The target was a ricin B lectin domain-containing protein from Fibularhizoctonia psychrophila, possibly a single domain of it: MSLPSGYYLIKHQRSNKNVSRYRIEDKSLNPKRVLVLPDSTDSYDDPVWIIESSGDGNYHFTNRGGAASVINGNIYCNILRSEGNDVWQVKPGPGPNVFQITNSEGLNWSVNNTDDYSQIATSPSPDFFVITPCQE

The starting binder was an antibody Fv: VH: DVQLKQSGSSLVQPSQSLSVTCTVSGFSLLISALHWVRQSPGKGLEWLGVIKYNSKAIYNAAFISRLSITKDNSKSQVFFKMNSLQARDTAIYYCARLSPILLLGQSSRYWGQGTSVTVSS VL: DIQVTQTPSSLSASLGGKVTITCKTSQDIDDLLAWYQHKPGKGPRLLIHYADILAPGIPSRFSGSGSGRDYSFSISNLEPEDIATYYCLQLFDKPTFGGGTKLEIK

Co-folded model of the target and the binder:
Amino acid sequence: MSLPSGYYLIKHQRSNKNVSRYRIEDKSLNPKRVLVLPDSTDSYDDPVWIIESSGDGNYHFTNRGGAASVINGNIYCNILRSEGNDVWQVKPGPGPNVFQITNSEGLNWSVNNTDDYSQIATSPSPDFFVITPCQE
Amino acid sequence: DVQLKQSGSSLVQPSQSLSVTCTVSGFSLLISALHWVRQSPGKGLEWLGVIKYNSKAIYNAAFISRLSITKDNSKSQVFFKMNSLQARDTAIYYCARLSPILLLGQSSRYWGQGTSVTVSS
Amino acid sequence: DIQVTQTPSSLSASLGGKVTITCKTSQDIDDLLAWYQHKPGKGPRLLIHYADILAPGIPSRFSGSGSGRDYSFSISNLEPEDIATYYCLQLFDKPTFGGGTKLEIK
């Protein structure tokens, strides 16, 4: 099934943790880590992803202005530019709104360490994410 | 081109309610929080509350019993209501985007024009 | 809730001089602190965000520094238009303004 372009929240299915950039980041323009985050917080973070279909089953995932990209085997939001490492496909997973997020090289978003603030990595093995639209 | 436009009453009798509407453009309330701040004589700037992307509101504890912040995402509007106003509530009321971190090339100086409220007896 | 202690509450300085205002917080806020200028009859003006990053369009004679629980704000080469009240704002949790610093130029 296609995912319509729009605004979404992403959680890691197995750990039920939010997937986003954290509001505390280094002050450079270097790529920013995409992490699993604790569910319960008084934080005023805006964890919303912009997911845009670019056609033929391809997607771009943007969080706080950075495009989700693979860099040295890990998922970052790239602030300055895209070099073609930011194109994703989604495959249905086990359950409603559950997806595998993959690229043309067969690398999947993967949570290897479920501790809070651990970075999303990549793996040839599937992992699953709950991608739910923001509701009014 | 981000704008925050406020509408609402400026002269309020004691014990009456204040209602202010903040209409936003140039960004989406689905992805951004909107804060309310007032500036009063003698007390300076006070944060009153916020409505988050998910429509949950968080309030300053001193105001929680008489403050309501709601929104309508389809109309790009945030509604501020404060009950039981007294003379000490005379202030300028602002809606604002308060971002802890600016994005590249983005300005975070987004304040409404303010609503001057006088509580006369 | 996070307490913010801003000092001094008022300040007098000469044109061309330098002033420093401090904010202390009751817990580590990871640089999520802003500095605002407020003049009568005008809305607040953001000067510094993320403790030490100058907001767009703000002159470089304004600066911020600090980390953890201790933050400082300075104005160098003071000009007459700098007469204002200055506030820090922590944004780690429920936002909290400092008590303000009224700056006068003698």

The site consisted mostly of target loops, including Arg23, Ile24, Lys27, Leu29 and the stretch from Thr41 to Val48, beside the strand residues Tyr7, Leu9 and Ile50. Binder residues are labelled HC (heavy chain) or LC (light chain) and numbered sequentially along each chain; unlabelled residues belong to the target. All structures and binding outcomes were computed, and none was measured. Each step was compared with the parent sequence, the best design up to that point.

## Step 1: LC position 92

LC F92L, in CDR-L3, improved predicted binding and was kept. LC Phe92 had packed against Arg23 and hydrogen-bonded to it through its own backbone, whereas the leucine only grazed Arg23 and Ile24. The aromatic ring was apparently dispensable, but the lighter contacts did not explain the gain.

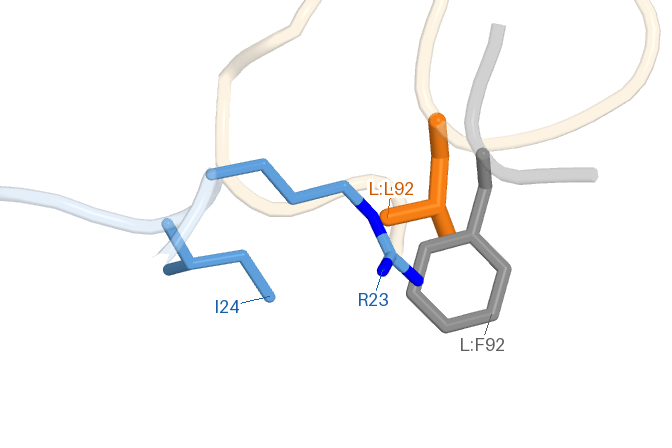
LC F92L beside Arg23 and Ile24, with the old side chain in gray, the new one in orange and target residues in blue. Each close-up shows one of several predicted models, with close polar atoms joined by dashes; some don't hold up in repeat predictions, and the text doesn't count them.

## Step 2: CDR-H2, CDR-L2 and CDR-L3

HC I58F with LC D52Y/L91V ranked far worse. In the parent sequence, HC Ile58 had brushed Asp42 and Ser43, LC Leu91 had brushed Tyr44, and LC Asp52 had formed a salt bridge with Lys27. Removing that charge pair was a plausible cause, but the variant could not be placed reliably on the target.

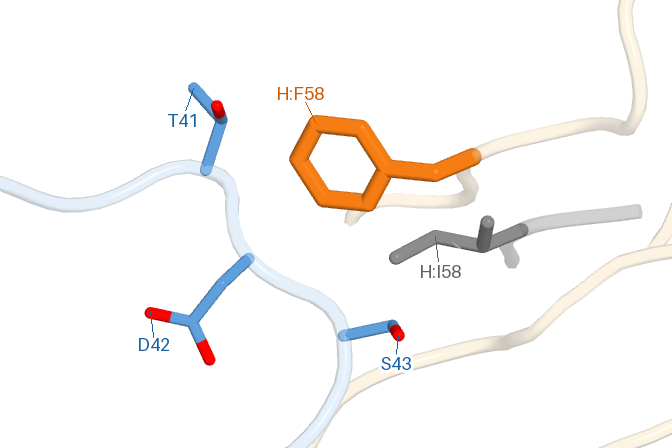
HC I58F near Thr41, Asp42 and Ser43.

## Step 3: Position 30 of both chains

HC L30V with LC D30H produced a predicted gain and became the parent sequence. HC Val30 still lay against Tyr7, and LC His30 against Ile24. A largely neutral ring may suit that hydrophobic isoleucine better than a carboxylate, although neither edit was tested alone.

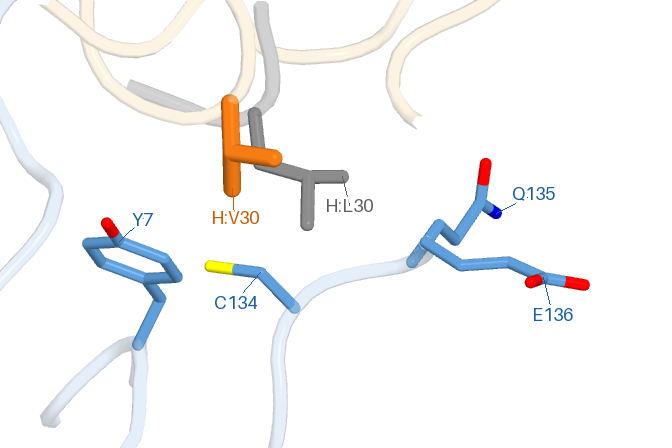
HC L30V with Tyr7, Cys134, Gln135 and Glu136.

## Step 4: CDR-H3 and CDR-L1

HC L102E with LC H30F/D31Y was expected to be a much weaker binder. HC Leu102 had packed against Lys27, but the glutamate made no lasting contact. LC Tyr31 still touched Lys27 without the aspartate's salt bridge, while LC Phe30 stayed on Ile24. The lysine thus lost both a nonpolar and a charged partner, which probably contributed.

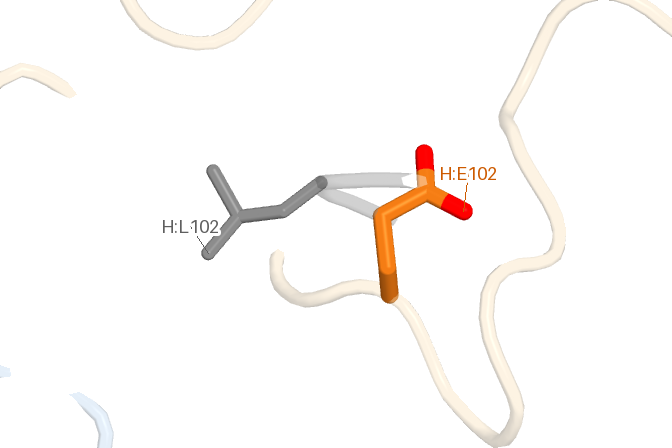
HC L102E, with the old binder laid onto the new pose and no target residue close enough to draw.

## Step 5: LC position 93

LC D93S left predicted binding essentially unchanged and was not adopted. The aspartate had no persistent target contact in the parent sequence, and the serine only just reached Tyr44, consistent with a peripheral position.

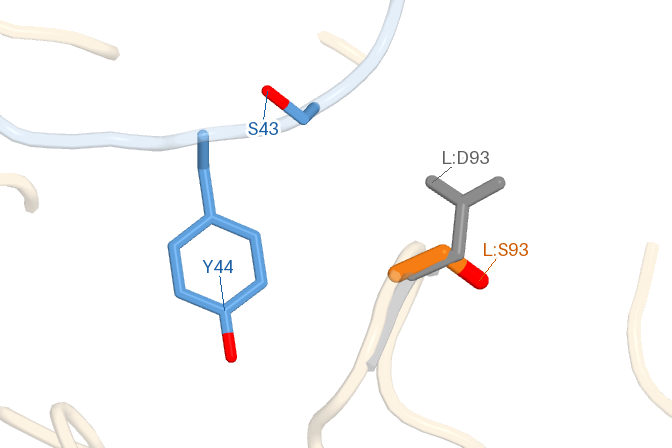
LC D93S near Ser43 and Tyr44.

## Step 6: CDR-H1, CDR-L1 and CDR-L2

HC V30Y with LC L32W/Y50Q underperformed badly in silico. HC Tyr30 merely skimmed Tyr7, where valine had packed. LC Gln50 kept the backbone hydrogen bond to Lys27 but lost the ring's packing, and HC Leu102 also left that lysine. New contacts from LC Trp32 to Arg23 and LC Pro95 to Tyr44 evidently did not compensate.

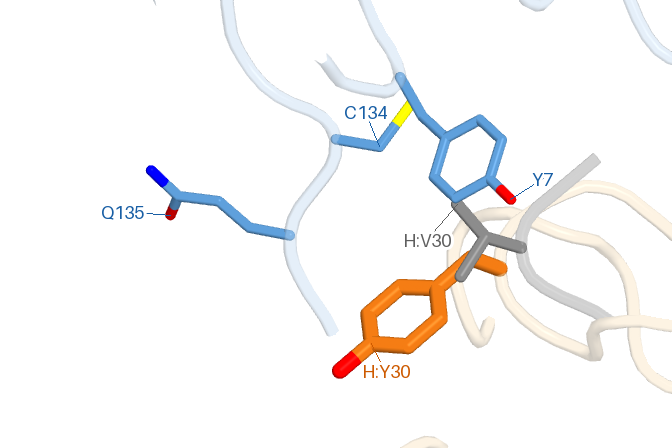
HC V30Y with Tyr7, Cys134 and Gln135.

## Step 7: HC position 31 and LC position 50

A large predicted loss followed HC I31L with LC Y50E. Both new residues retained their predecessors' partners, Tyr7 and Val48 for HC Leu31 and Lys27 for LC Glu50. However, the pose shifted and HC Leu102 came away from Lys27, suggesting that side-chain shape mattered beyond hydrophobicity or complementary charge.

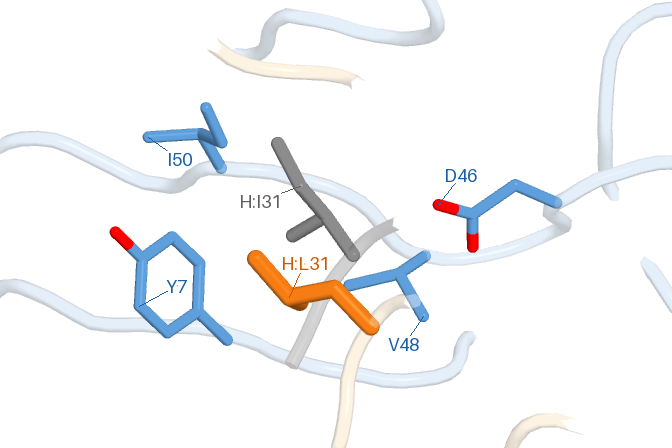
HC I31L among Tyr7, Asp46, Val48 and Ile50.

## Step 8: LC positions 30 and 32

LC H30W/L32E ranked far below the parent sequence. LC Trp30 packed against Ile24 as histidine had, and LC Glu32 only grazed Arg23, forming no salt bridge. LC Leu91 gained a backbone hydrogen bond to Arg23, but HC Leu102 lost Lys27, perhaps because the added bulk or charge disturbed neighbouring loops.

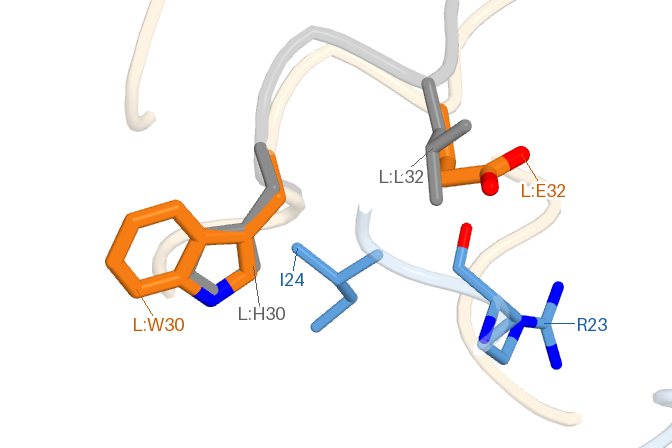
LC H30W/L32E beside Arg23 and Ile24.

## Step 9: Charges at HC 31 and LC 50

HC I31D with LC Y50K sharply reduced predicted binding. No dependable pose emerged, so any explanation rested on the old contacts. An aspartate would have faced the largely nonpolar Tyr7 and Val48, and a lysine the like charge of Lys27.

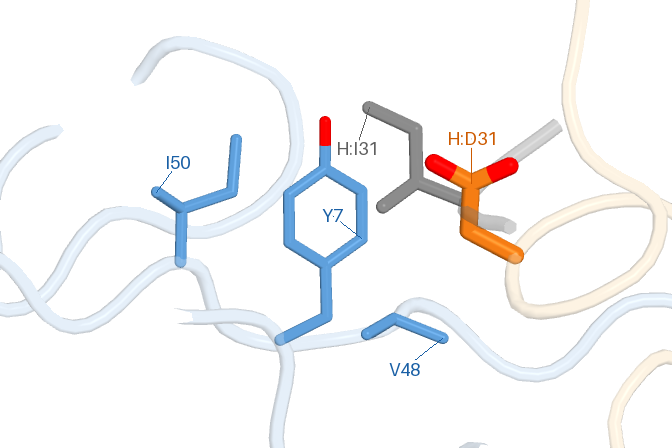
HC I31D with Tyr7, Val48 and Ile50.

## Step 10: The two CDR3 loops

HC S99G with LC L91I/D93S outperformed the parent sequence in silico and replaced it. None of the old residues had held a steady contact. LC Ile91 now hydrogen-bonded to Tyr44 through its backbone, HC Gly99 and LC Ser93 lightly touched the same tyrosine, and HC Ile58 packed against Asp42. Since LC D93S alone had been neutral, the gain probably needed at least one other edit, perhaps to settle the loops around Tyr44.

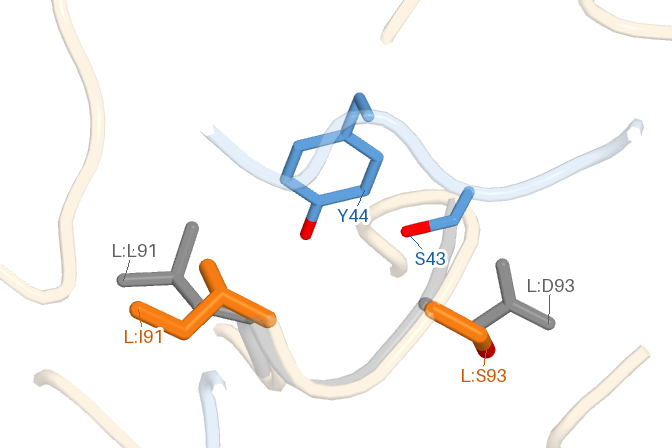
LC L91I/D93S near Ser43 and Tyr44.

## Step 11: HC position 98

HC L98D caused a large predicted loss by itself. Neither side chain held the target, so the effect was presumably indirect, with a charge unsettling the base of CDR-H3. HC Leu102 lost Lys27 and Leu29, and HC Ile58 lost Asp42, despite new contacts elsewhere with Cys134, Arg64 and Arg23.

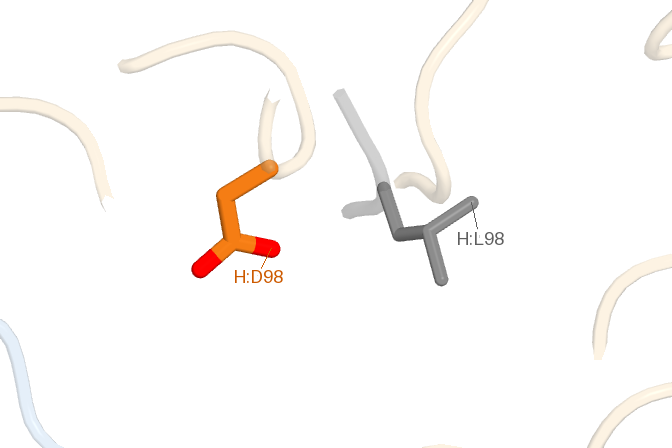
HC L98D, with no target residue near enough to be shown.

## Step 12: HC positions 33 and 100

HC A33Y/P100V ranked much worse. HC Tyr33 reached further than alanine, packing against Tyr44 and hydrogen-bonding to the Asp45 backbone, while HC Val100 lost the proline's faint contacts with Arg23 and Arg64. HC Lys52 released the Ser43 backbone and HC Leu102 left Leu29. Crowding by the tyrosine or loss of the proline's rigidity could have been responsible.

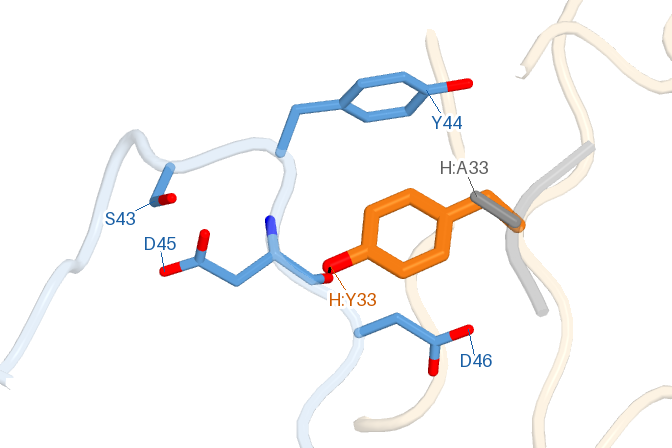
HC A33Y with Ser43, Tyr44, Asp45 and Asp46.

## Step 13: CDR-L2 and CDR-L3

Predicted binding was reduced by LC I53L/S93D/P95L. LC Leu95 scarcely met Tyr44, against which the proline had packed, and the other two positions lost marginal contacts. HC Leu104 reached Leu29 and Ile79, but HC Leu102 lost both partners and HC Lys52 its bond to Ser43. Given step 5, LC S93D seemed an unlikely main cause.

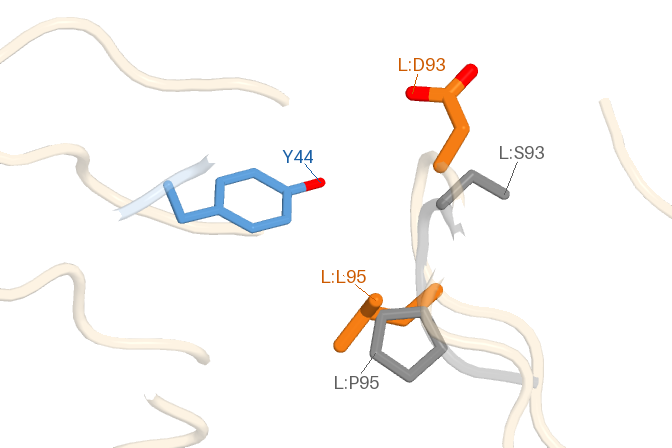
LC S93D/P95L beside Tyr44.

## Step 14: LC position 32

LC L32Q was expected to be a weaker binder. The leucine had only brushed Arg23 and Ile24, whereas glutamine hydrogen-bonded to the Arg23 backbone. HC Leu102 again lost Lys27, suggesting that the leucine's value lay in supporting nearby loops.

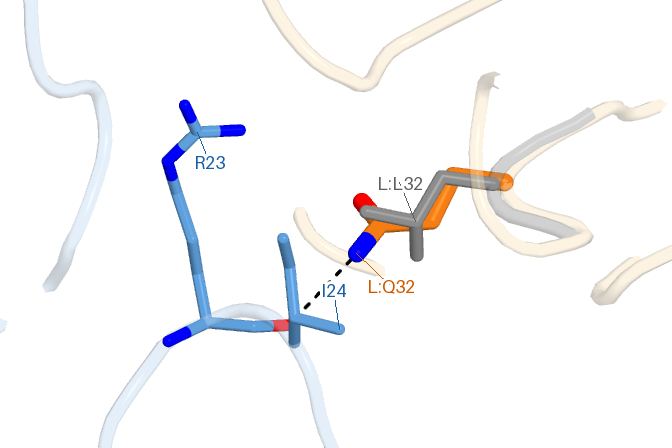
LC L32Q beside Arg23 and Ile24.

## Step 15: CDR-H2, CDR-H3 and CDR-L1

HC Y53R/L102V with LC L32D underperformed by a wide margin in silico. Two salt bridges appeared, from HC Arg53 to Asp46 and LC Asp32 to Arg23. However, the tyrosine's packing against Pro47 and Val48 disappeared, the shorter HC Val102 held neither Lys27 nor Leu29, and the pose moved. Exposed charge pairs were apparently a poor exchange for nonpolar packing.

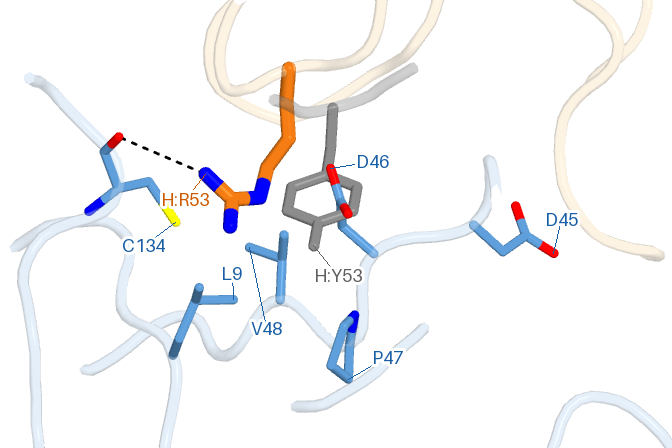
HC Y53R with Leu9, Asp46, Pro47, Val48 and Cys134.

## Step 16: LC positions 91 and 95

LC I91D/P95Y gave a predicted loss. The backbone hydrogen bond of LC position 91 switched from Tyr44 to Arg23, and LC Tyr95 bonded to Arg23 while still packing against Tyr44. As in step 13, which also replaced this proline, HC Leu104 engaged while HC Leu102 and HC Lys52 lost contacts, hinting that the proline helped set the binding geometry.

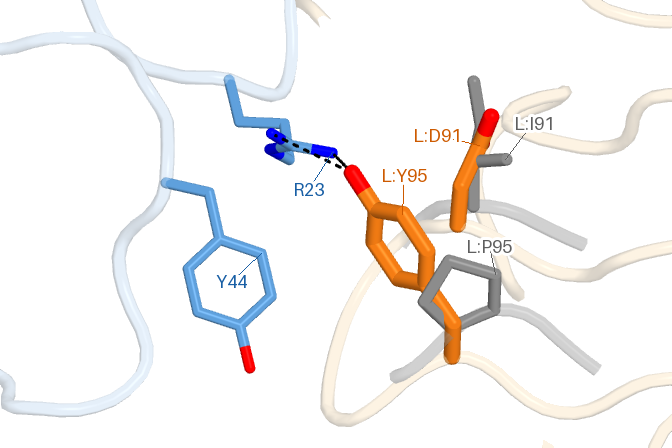
LC I91D/P95Y with Arg23 and Tyr44.

## The resulting design and the target's preferences

The best design came from step 10 and carried HC L30V/S99G and LC D30H/L91I/F92L/D93S. It ranked far better than the start and had a confidently predicted interface: VH: DVQLKQSGSSLVQPSQSLSVTCTVSGFSLVISALHWVRQSPGKGLEWLGVIKYNSKAIYNAAFISRLSITKDNSKSQVFFKMNSLQARDTAIYYCARLGPILLLGQSSRYWGQGTSVTVSS VL: DIQVTQTPSSLSASLGGKVTITCKTSQDIHDLLAWYQHKPGKGPRLLIHYADILAPGIPSRFSGSGSGRDYSFSISNLEPEDIATYYCLQILSKPTFGGGTKLEIK

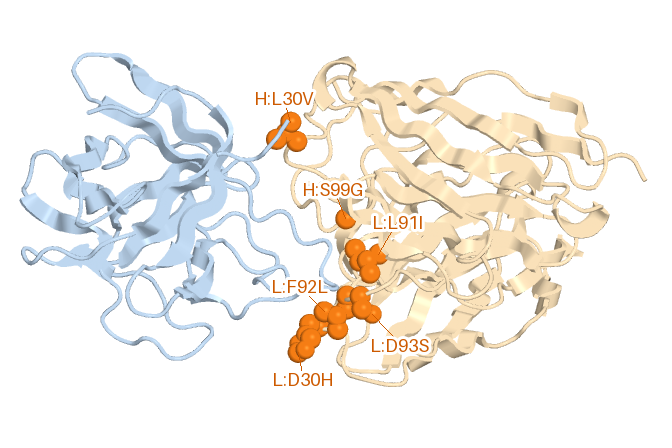
The final complex, with the target in pale blue, the binder in pale orange and side chains differing from the start as orange spheres.

The predictions favored nonpolar packing over the target's strands, with compact, branched HC Val30 and HC Ile31 against Tyr7 and aromatic HC Tyr53 across Leu9, Pro47 and Val48. Tyr44 was best surrounded by HC His35, HC Lys52, LC Pro95 and the backbone of LC Ile91. At Arg23 and Ile24, moderately sized LC Leu92 and LC His30 sufficed.

Lys27 was best served by both charge and packing, with acidic LC Asp31 and LC Asp52 beside aromatic LC Tyr50 and aliphatic HC Leu102, which also covered Leu29. Most lower-ranked variants lost some of the packing made by HC Leu102.

Single edits argued against a charge at HC Leu98 and a polar replacement for LC Leu32, although neither leucine made much contact. Combined edits argued, less directly, against bulk at HC positions 30 and 33, replacing HC Pro100 or LC Pro95, and giving up established packing for new hydrogen bonds or salt bridges.